Interviewer: How does a binder grip a surface that is acidic along one helix and polar and aromatic in the loop beside it? That is the problem posed by this DUF1878 family protein from Gammaproteobacteria.

The target sequence: MNDIKDEIKKIKYQLSVIAECIDYEKNPIPSLILYLDWGDDELNKAHDIFELFETKLEKNEDISWGEFEGMFQKELNIGYQRLKSIVLSFYRNHQWISVCIAYAKANECMEFHIITKNN

The starting 81-residue minibinder: MSRFSEETREEIMRILRKIIRRANPEVRKLIYELKIAISSNGGLDPDELLALIELMLRYADDEGVKEELEELDALVRAARA

Modelled complex:
Amino acid sequence: MNDIKDEIKKIKYQLSVIAECIDYEKNPIPSLILYLDWGDDELNKAHDIFELFETKLEKNEDISWGEFEGMFQKELNIGYQRLKSIVLSFYRNHQWISVCIAYAKANECMEFHIITKNN
Amino acid sequence: MSRFSEETREEIMRILRKIIRRANPEVRKLIYELKIAISSNGGLDPDELLALIELMLRYADDEGVKEELEELDALVRAARA
């Protein structure tokens, strides 16, 4: 039991060292995963939420950004500040761009200026 | 007006959503350009769409993405008739 916990602690330390070497501008999603301590399941849930809302936008359905935020809180325990980081990271990674733009326009803040000034 | 039936457009969009998660940066940028073109001013003519798909195939490095792009190519060729 303690040997497994010691190995996990060692691996987490090595990951933190690797994370310091990652260029966030070039690798926004790997950086996001390390920042949020996400595994594959968490990333897929985020993709699923963005895909759902992209489908709603494409079908011209009414969008509730409160629902979008609520799904992140409920399924991922992600609050508003971390959600802003997620939106920025997907936008920089050229994924779910229409959702990123629509959310940024509806929820303007300083962090989203890179999105709103270009769209 | 759109050069494709609503069913074909829905299928095109479904394929694009399927590959966006694994596409590399060059393919992701082309997918976004294609979505904009499909949404505007009568849509993209099939020959232009095929040219974009071939460009995506040149940039693609993931085998799953390549397989989906070949499926998209076949879909557009079938709908062009």

Designer: It has to suit both. The target's helix offers Asp48, Glu51, Glu54 and Glu58, and its loop His94, Gln95 and Trp96. All structures and outcomes here are model predictions, untested by experiment.

Interviewer: Take binder arginine 22 to threonine, lysine 29 to isoleucine and aspartate 73 to arginine. Only Lys29 touches the target, at His94. Does binding go down?

Designer: Yes, it is predicted to drop, and no reliable pose emerges. The three mutations can't be judged separately.

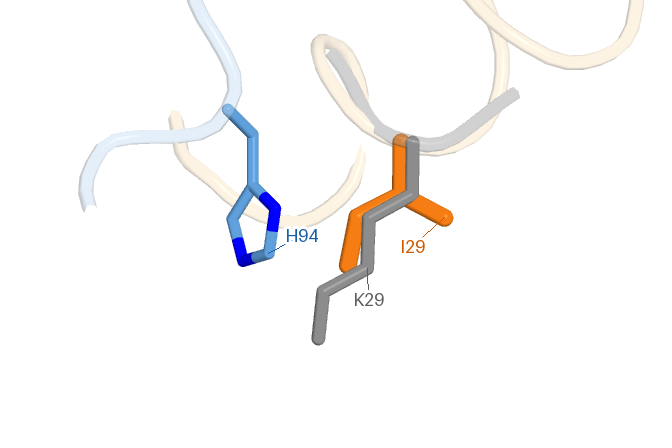
Lysine 29 to isoleucine beside His94, with the old side chain gray, the new one orange and target residues blue. Here and below, any dashes link polar atoms that lie close in one sampled model; a bond that most other predictions lack is treated as absent in the text.

Interviewer: Back at the start, try isoleucine 20 to valine, arginine 21 to phenylalanine and lysine 35 to isoleucine. Ile20 rests on the target's Gln95 and Trp96, Arg21 pairs with its Asp48 and Glu51, and Lys35 with its Glu54 and Glu58. How does this mutant bind?

Designer: More weakly, by prediction, with no dependable placement. Removing two positive charges that face acids is a plausible cause.

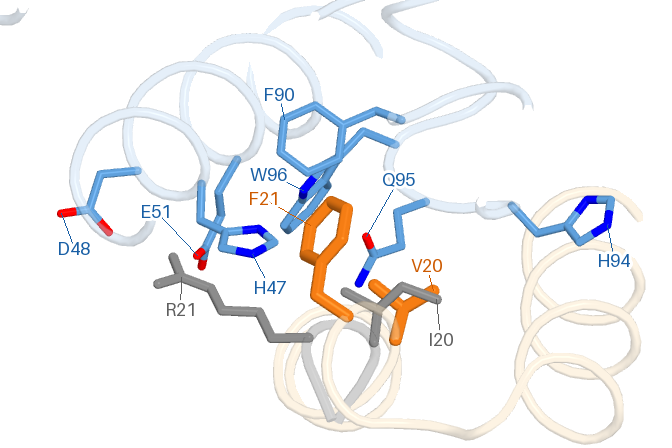
Arginine 21 to phenylalanine and isoleucine 20 to valine, overlaid on the earlier pose near target Asp48, Glu51 and Trp96.

Interviewer: Where does methionine 13 to tyrosine land, with isoleucine 20 and tyrosine 32 both to leucine? Met13 lies against target Glu58, Ile20 against the loop, and Tyr32 against target Ile97.

Designer: Below the baseline, without a convincing modelled complex. Three contacts change shape together, so the cause is unclear.

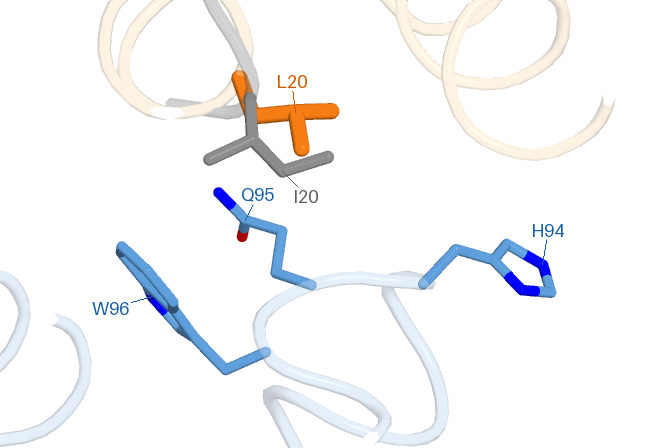
Isoleucine 20 to leucine beside target His94, Gln95 and Trp96.

Interviewer: Consider arginine 17 to lysine, isoleucine 20 to valine, arginine 21 to isoleucine and arginine 28 to glutamine. Besides the Ile20 and Arg21 contacts, Arg17 pairs with target Glu58 and Arg28 hydrogen-bonds to target Asn93. Is binding lost?

Designer: Yes, predicted binding declines and the pose is uncertain. Replacing three arginines may sacrifice too many polar contacts. The starting design stays.

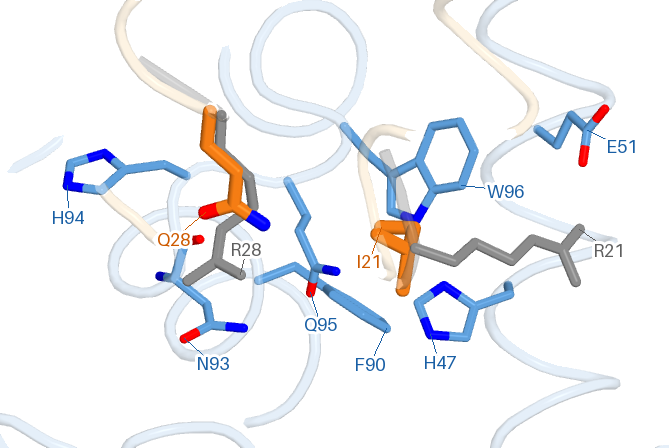
Arginine 21 to isoleucine and arginine 28 to glutamine, overlaid on the earlier pose near target Glu51 and Asn93.

Interviewer: What verdict would you give tyrosine 32 to asparagine alone, where the ring meets target Ile97?

Designer: Favourable; computed binding goes up, making this the baseline. Asn32 still touches Ile97 and adds a hydrogen bond to the target's backbone at His94. That bond probably helps, although binder Lys35 loses its salt bridge to Glu58.

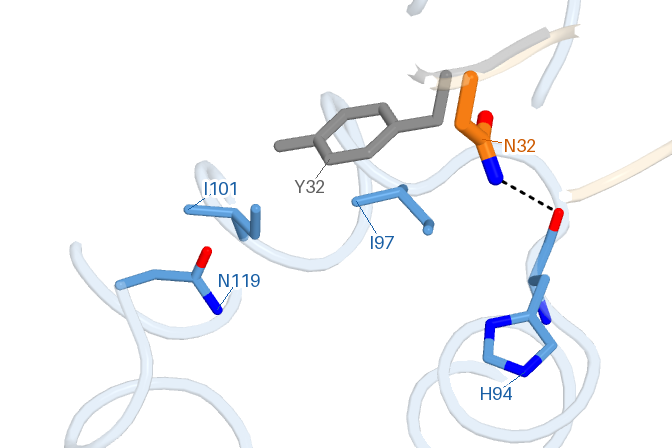
Tyrosine 32 to asparagine near target His94 and Ile97.

Interviewer: If I add methionine 13 to glutamine, against target Glu58, does binding go down?

Designer: No, it is predicted to rise, so we keep it. Gln13 holds the same contact, and an amide may suit an acidic neighbour better than methionine does. Binder Lys35 regains Glu58 and Arg17 reaches target Thr55, while Asn32 leaves Ile97.

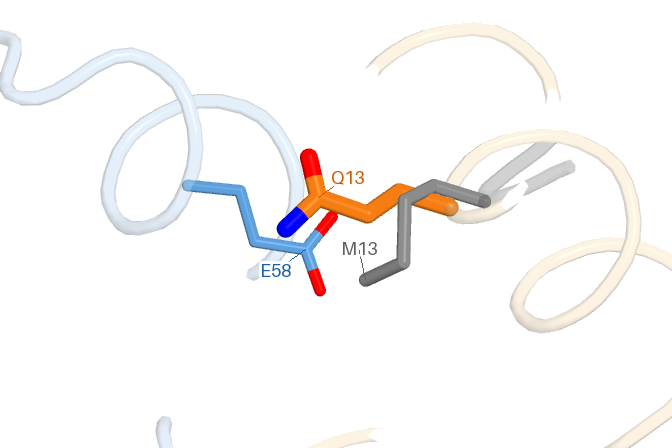
Methionine 13 to glutamine beside target Glu58.

Interviewer: Describe the mutant with proline 25 to glutamate, lysine 29 to isoleucine and serine 39 to arginine. Of these, only Lys29 has a steady partner, target His94.

Designer: It is modelled to bind more tightly and becomes the baseline. Glu25 and Ile29 both lie against His94, binder Arg28 lets go of that residue, and Arg39 finds no lasting partner. Better packing around the histidine could explain it, but no mutation is isolated. Ile29 also appeared in a weaker mutant, so its company matters.

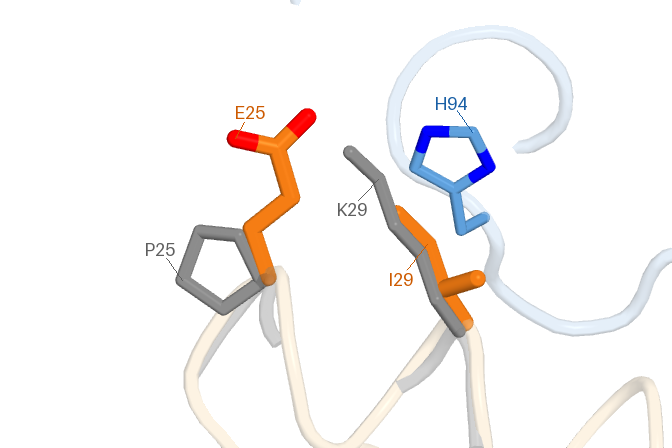
Lysine 29 to isoleucine and proline 25 to glutamate around target His94.

Interviewer: Where does lysine 35 to tyrosine land? The lysine bridges target Glu54 and Glu58.

Designer: Far below the baseline in predicted binding. Tyr35 only grazes Glu54, and a neutral ring cannot replace the salt bridges. Binder Arg17 gains a bridge to Glu54 and loses its packing with Thr55, which apparently doesn't compensate.

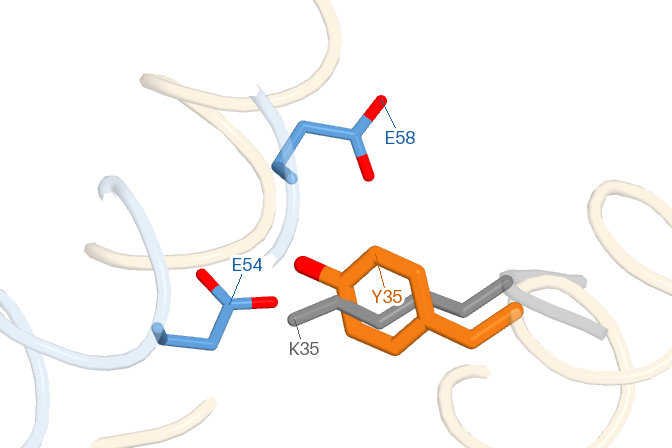
Lysine 35 to tyrosine near target Glu54 and Glu58.

Interviewer: Is binding lost with isoleucine 20 to valine alone? Ile20 nestles against target Gln95 and Trp96, with a backbone hydrogen bond to Gln95.

Designer: No, it's predicted to be preserved. Valine keeps all those contacts, so the extra carbon seems dispensable. The baseline retains isoleucine.

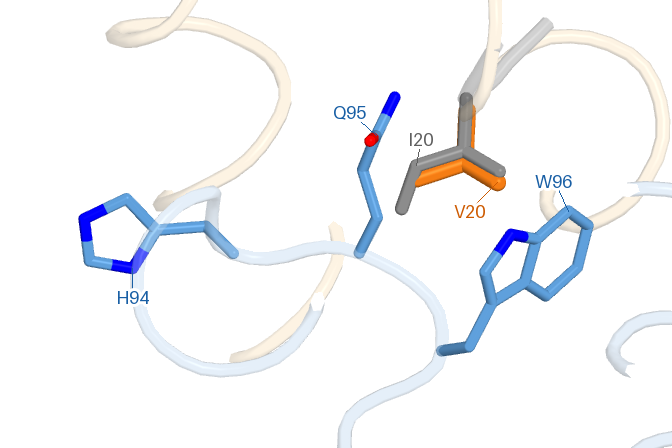
Isoleucine 20 to valine beside target Gln95 and Trp96.

Interviewer: Your verdict on glutamine 13 to lysine, asparagine 32 to tyrosine and lysine 35 to threonine? They currently meet the target at Glu58, the His94 backbone, and Glu54 and Glu58, respectively.

Designer: Strongly unfavourable; expected binding falls sharply, with no trustworthy pose. Losing Asn32's hydrogen bond and Lys35's charge fits the single mutants, but Lys13's own effect is unknown.

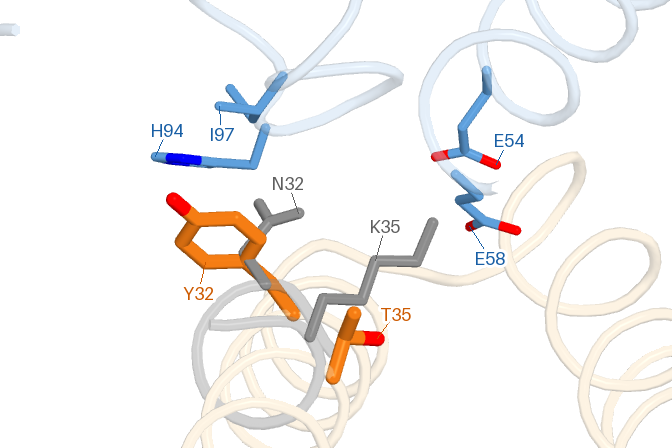
Asparagine 32 to tyrosine and lysine 35 to threonine near target His94, Glu54 and Glu58.

Interviewer: Arg21 leans on target His47 while pairing with Asp48 and Glu51. If I introduce arginine 21 to histidine, does binding go down?

Designer: Yes, the prediction drops steeply and the binder has no clear placement. Histidine is shorter and mostly uncharged at neutral pH, so it probably cannot hold both acids.

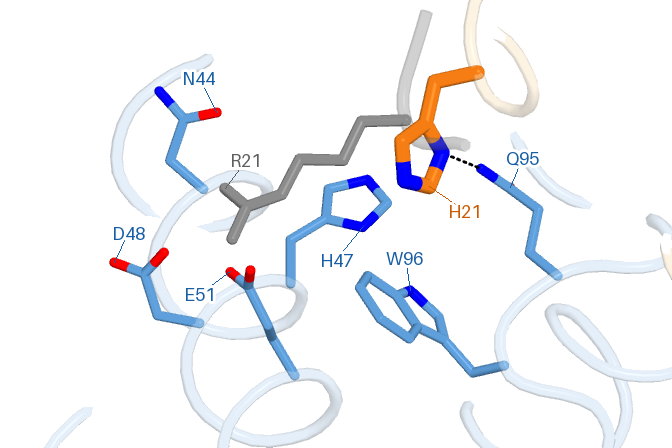
Arginine 21 to histidine near target His47, Asp48 and Glu51.

Interviewer: How does glutamine 13 to tyrosine bind, changing the side chain against target Glu58?

Designer: Much more weakly in the model, with no settled pose. Methionine and glutamine are both slender and flexible, so a rigid ring may fit poorly here.

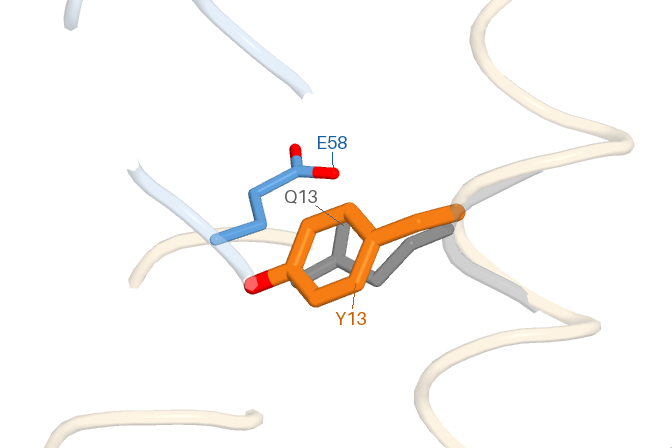
Glutamine 13 to tyrosine, overlaid on the earlier pose beside target Glu58.

Interviewer: Where does isoleucine 20 to methionine land, at the contact with target Gln95 and Trp96?

Designer: On par, by prediction, so the baseline stands. The packing and hydrogen bond persist. Since that bond uses backbone, the side chain presumably has some latitude.

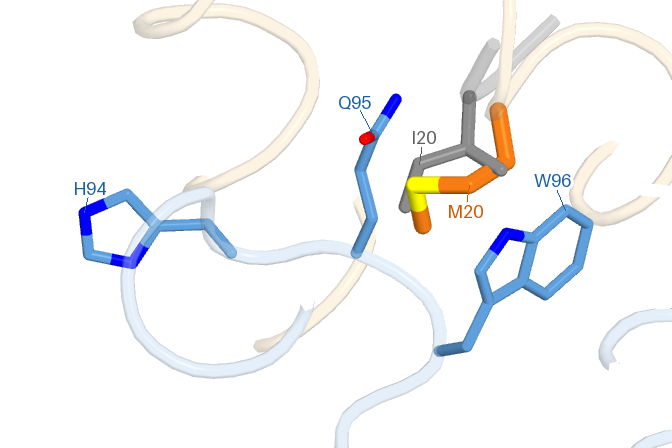
Isoleucine 20 to methionine beside target Gln95 and Trp96.

Interviewer: Is binding lost with binder leucine 44 to alanine and arginine 80 to lysine? Neither has a steady target contact.

Designer: No, the model shows a gain, and both are carried forward. The contacts don't explain it: neither new residue engages the target, and binder Lys35 loses its bridge to Glu58.

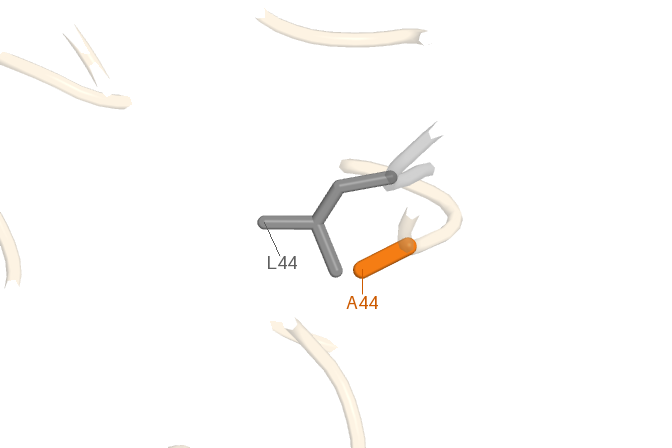
Binder leucine 44 to alanine, with no target residue near enough to draw.

Interviewer: What about arginine 17 to leucine with arginine 21 to phenylalanine? Arg17 lies along target Glu51, Glu54 and Trp96, hydrogen-bonds to Thr55 and pairs with Glu58. Arg21 holds target Asp48 and Glu51.

Designer: Very unfavourable; predicted binding plunges and no credible pose remains. Nonpolar side chains would leave those acids without their partners. Position 21 is already sensitive alone, so Arg17's share is uncertain.

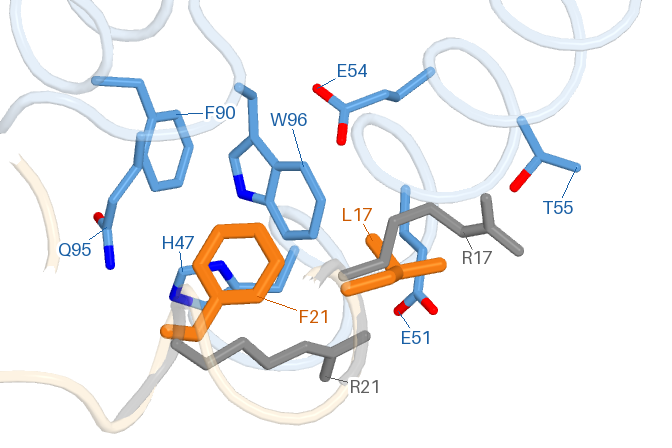
Arginine 17 to leucine and arginine 21 to phenylalanine, overlaid on the earlier pose near target Glu51, Glu54 and Thr55.

Interviewer: Suppose I combine isoleucine 20 to valine, glutamate 26 to proline, proline 46 to alanine and glutamate 70 to leucine. Only Ile20 contacts the target, at Gln95 and Trp96. Does binding go down?

Designer: No, computed binding goes up, and all four stay. Val20 keeps the loop contacts, and the others make no steady ones. Valine alone was neutral earlier, so the gain may come from the binder's own fold, though the contacts can't show that.

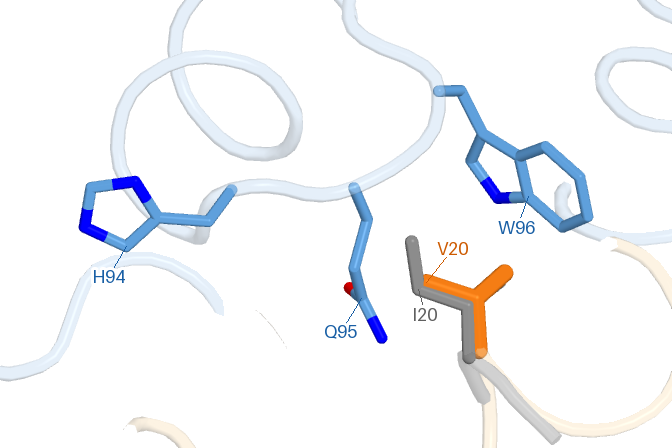
Isoleucine 20 to valine beside target His94, Gln95 and Trp96.

Interviewer: Which design is best overall?

Designer: That one, predicted to bind far better than the start, with a confidently modelled interface. Its sequence: MSRFSEETREEIQRILRKIVRRANEPVRILINELKIAIRSNGGADADELLALIELMLRYADDEGVKEELLELDALVRAAKA

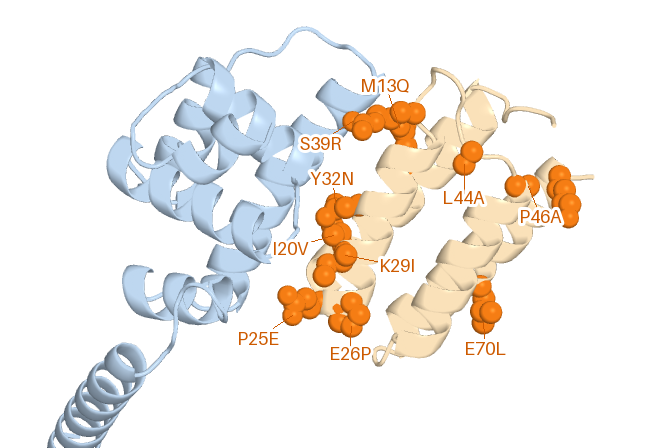
The final complex, with the target pale blue, the binder pale orange and side chains that differ from the start as orange spheres.

Interviewer: So what does this target want from a binder?

Designer: The predictions favour long, positive side chains facing its acidic helix: Arg21 for Asp48 and Glu51, Lys35 for Glu54, and Arg17 for Thr55 and Glu58. Single mutants support the first two most directly. Beside Glu58, they prefer glutamine at binder position 13.

At the target's loop, they favour hydrogen bonds with modest packing. Binder Asn32 bonds to the His94 backbone, Arg28 to Asn93, and Glu25 and Ile29 flank His94. Position 20 accepts isoleucine, valine or methionine against Gln95 and Trp96. Avoid tyrosine at 13 or 32, and avoid trading the positive charge at 21 or 35 for a ring.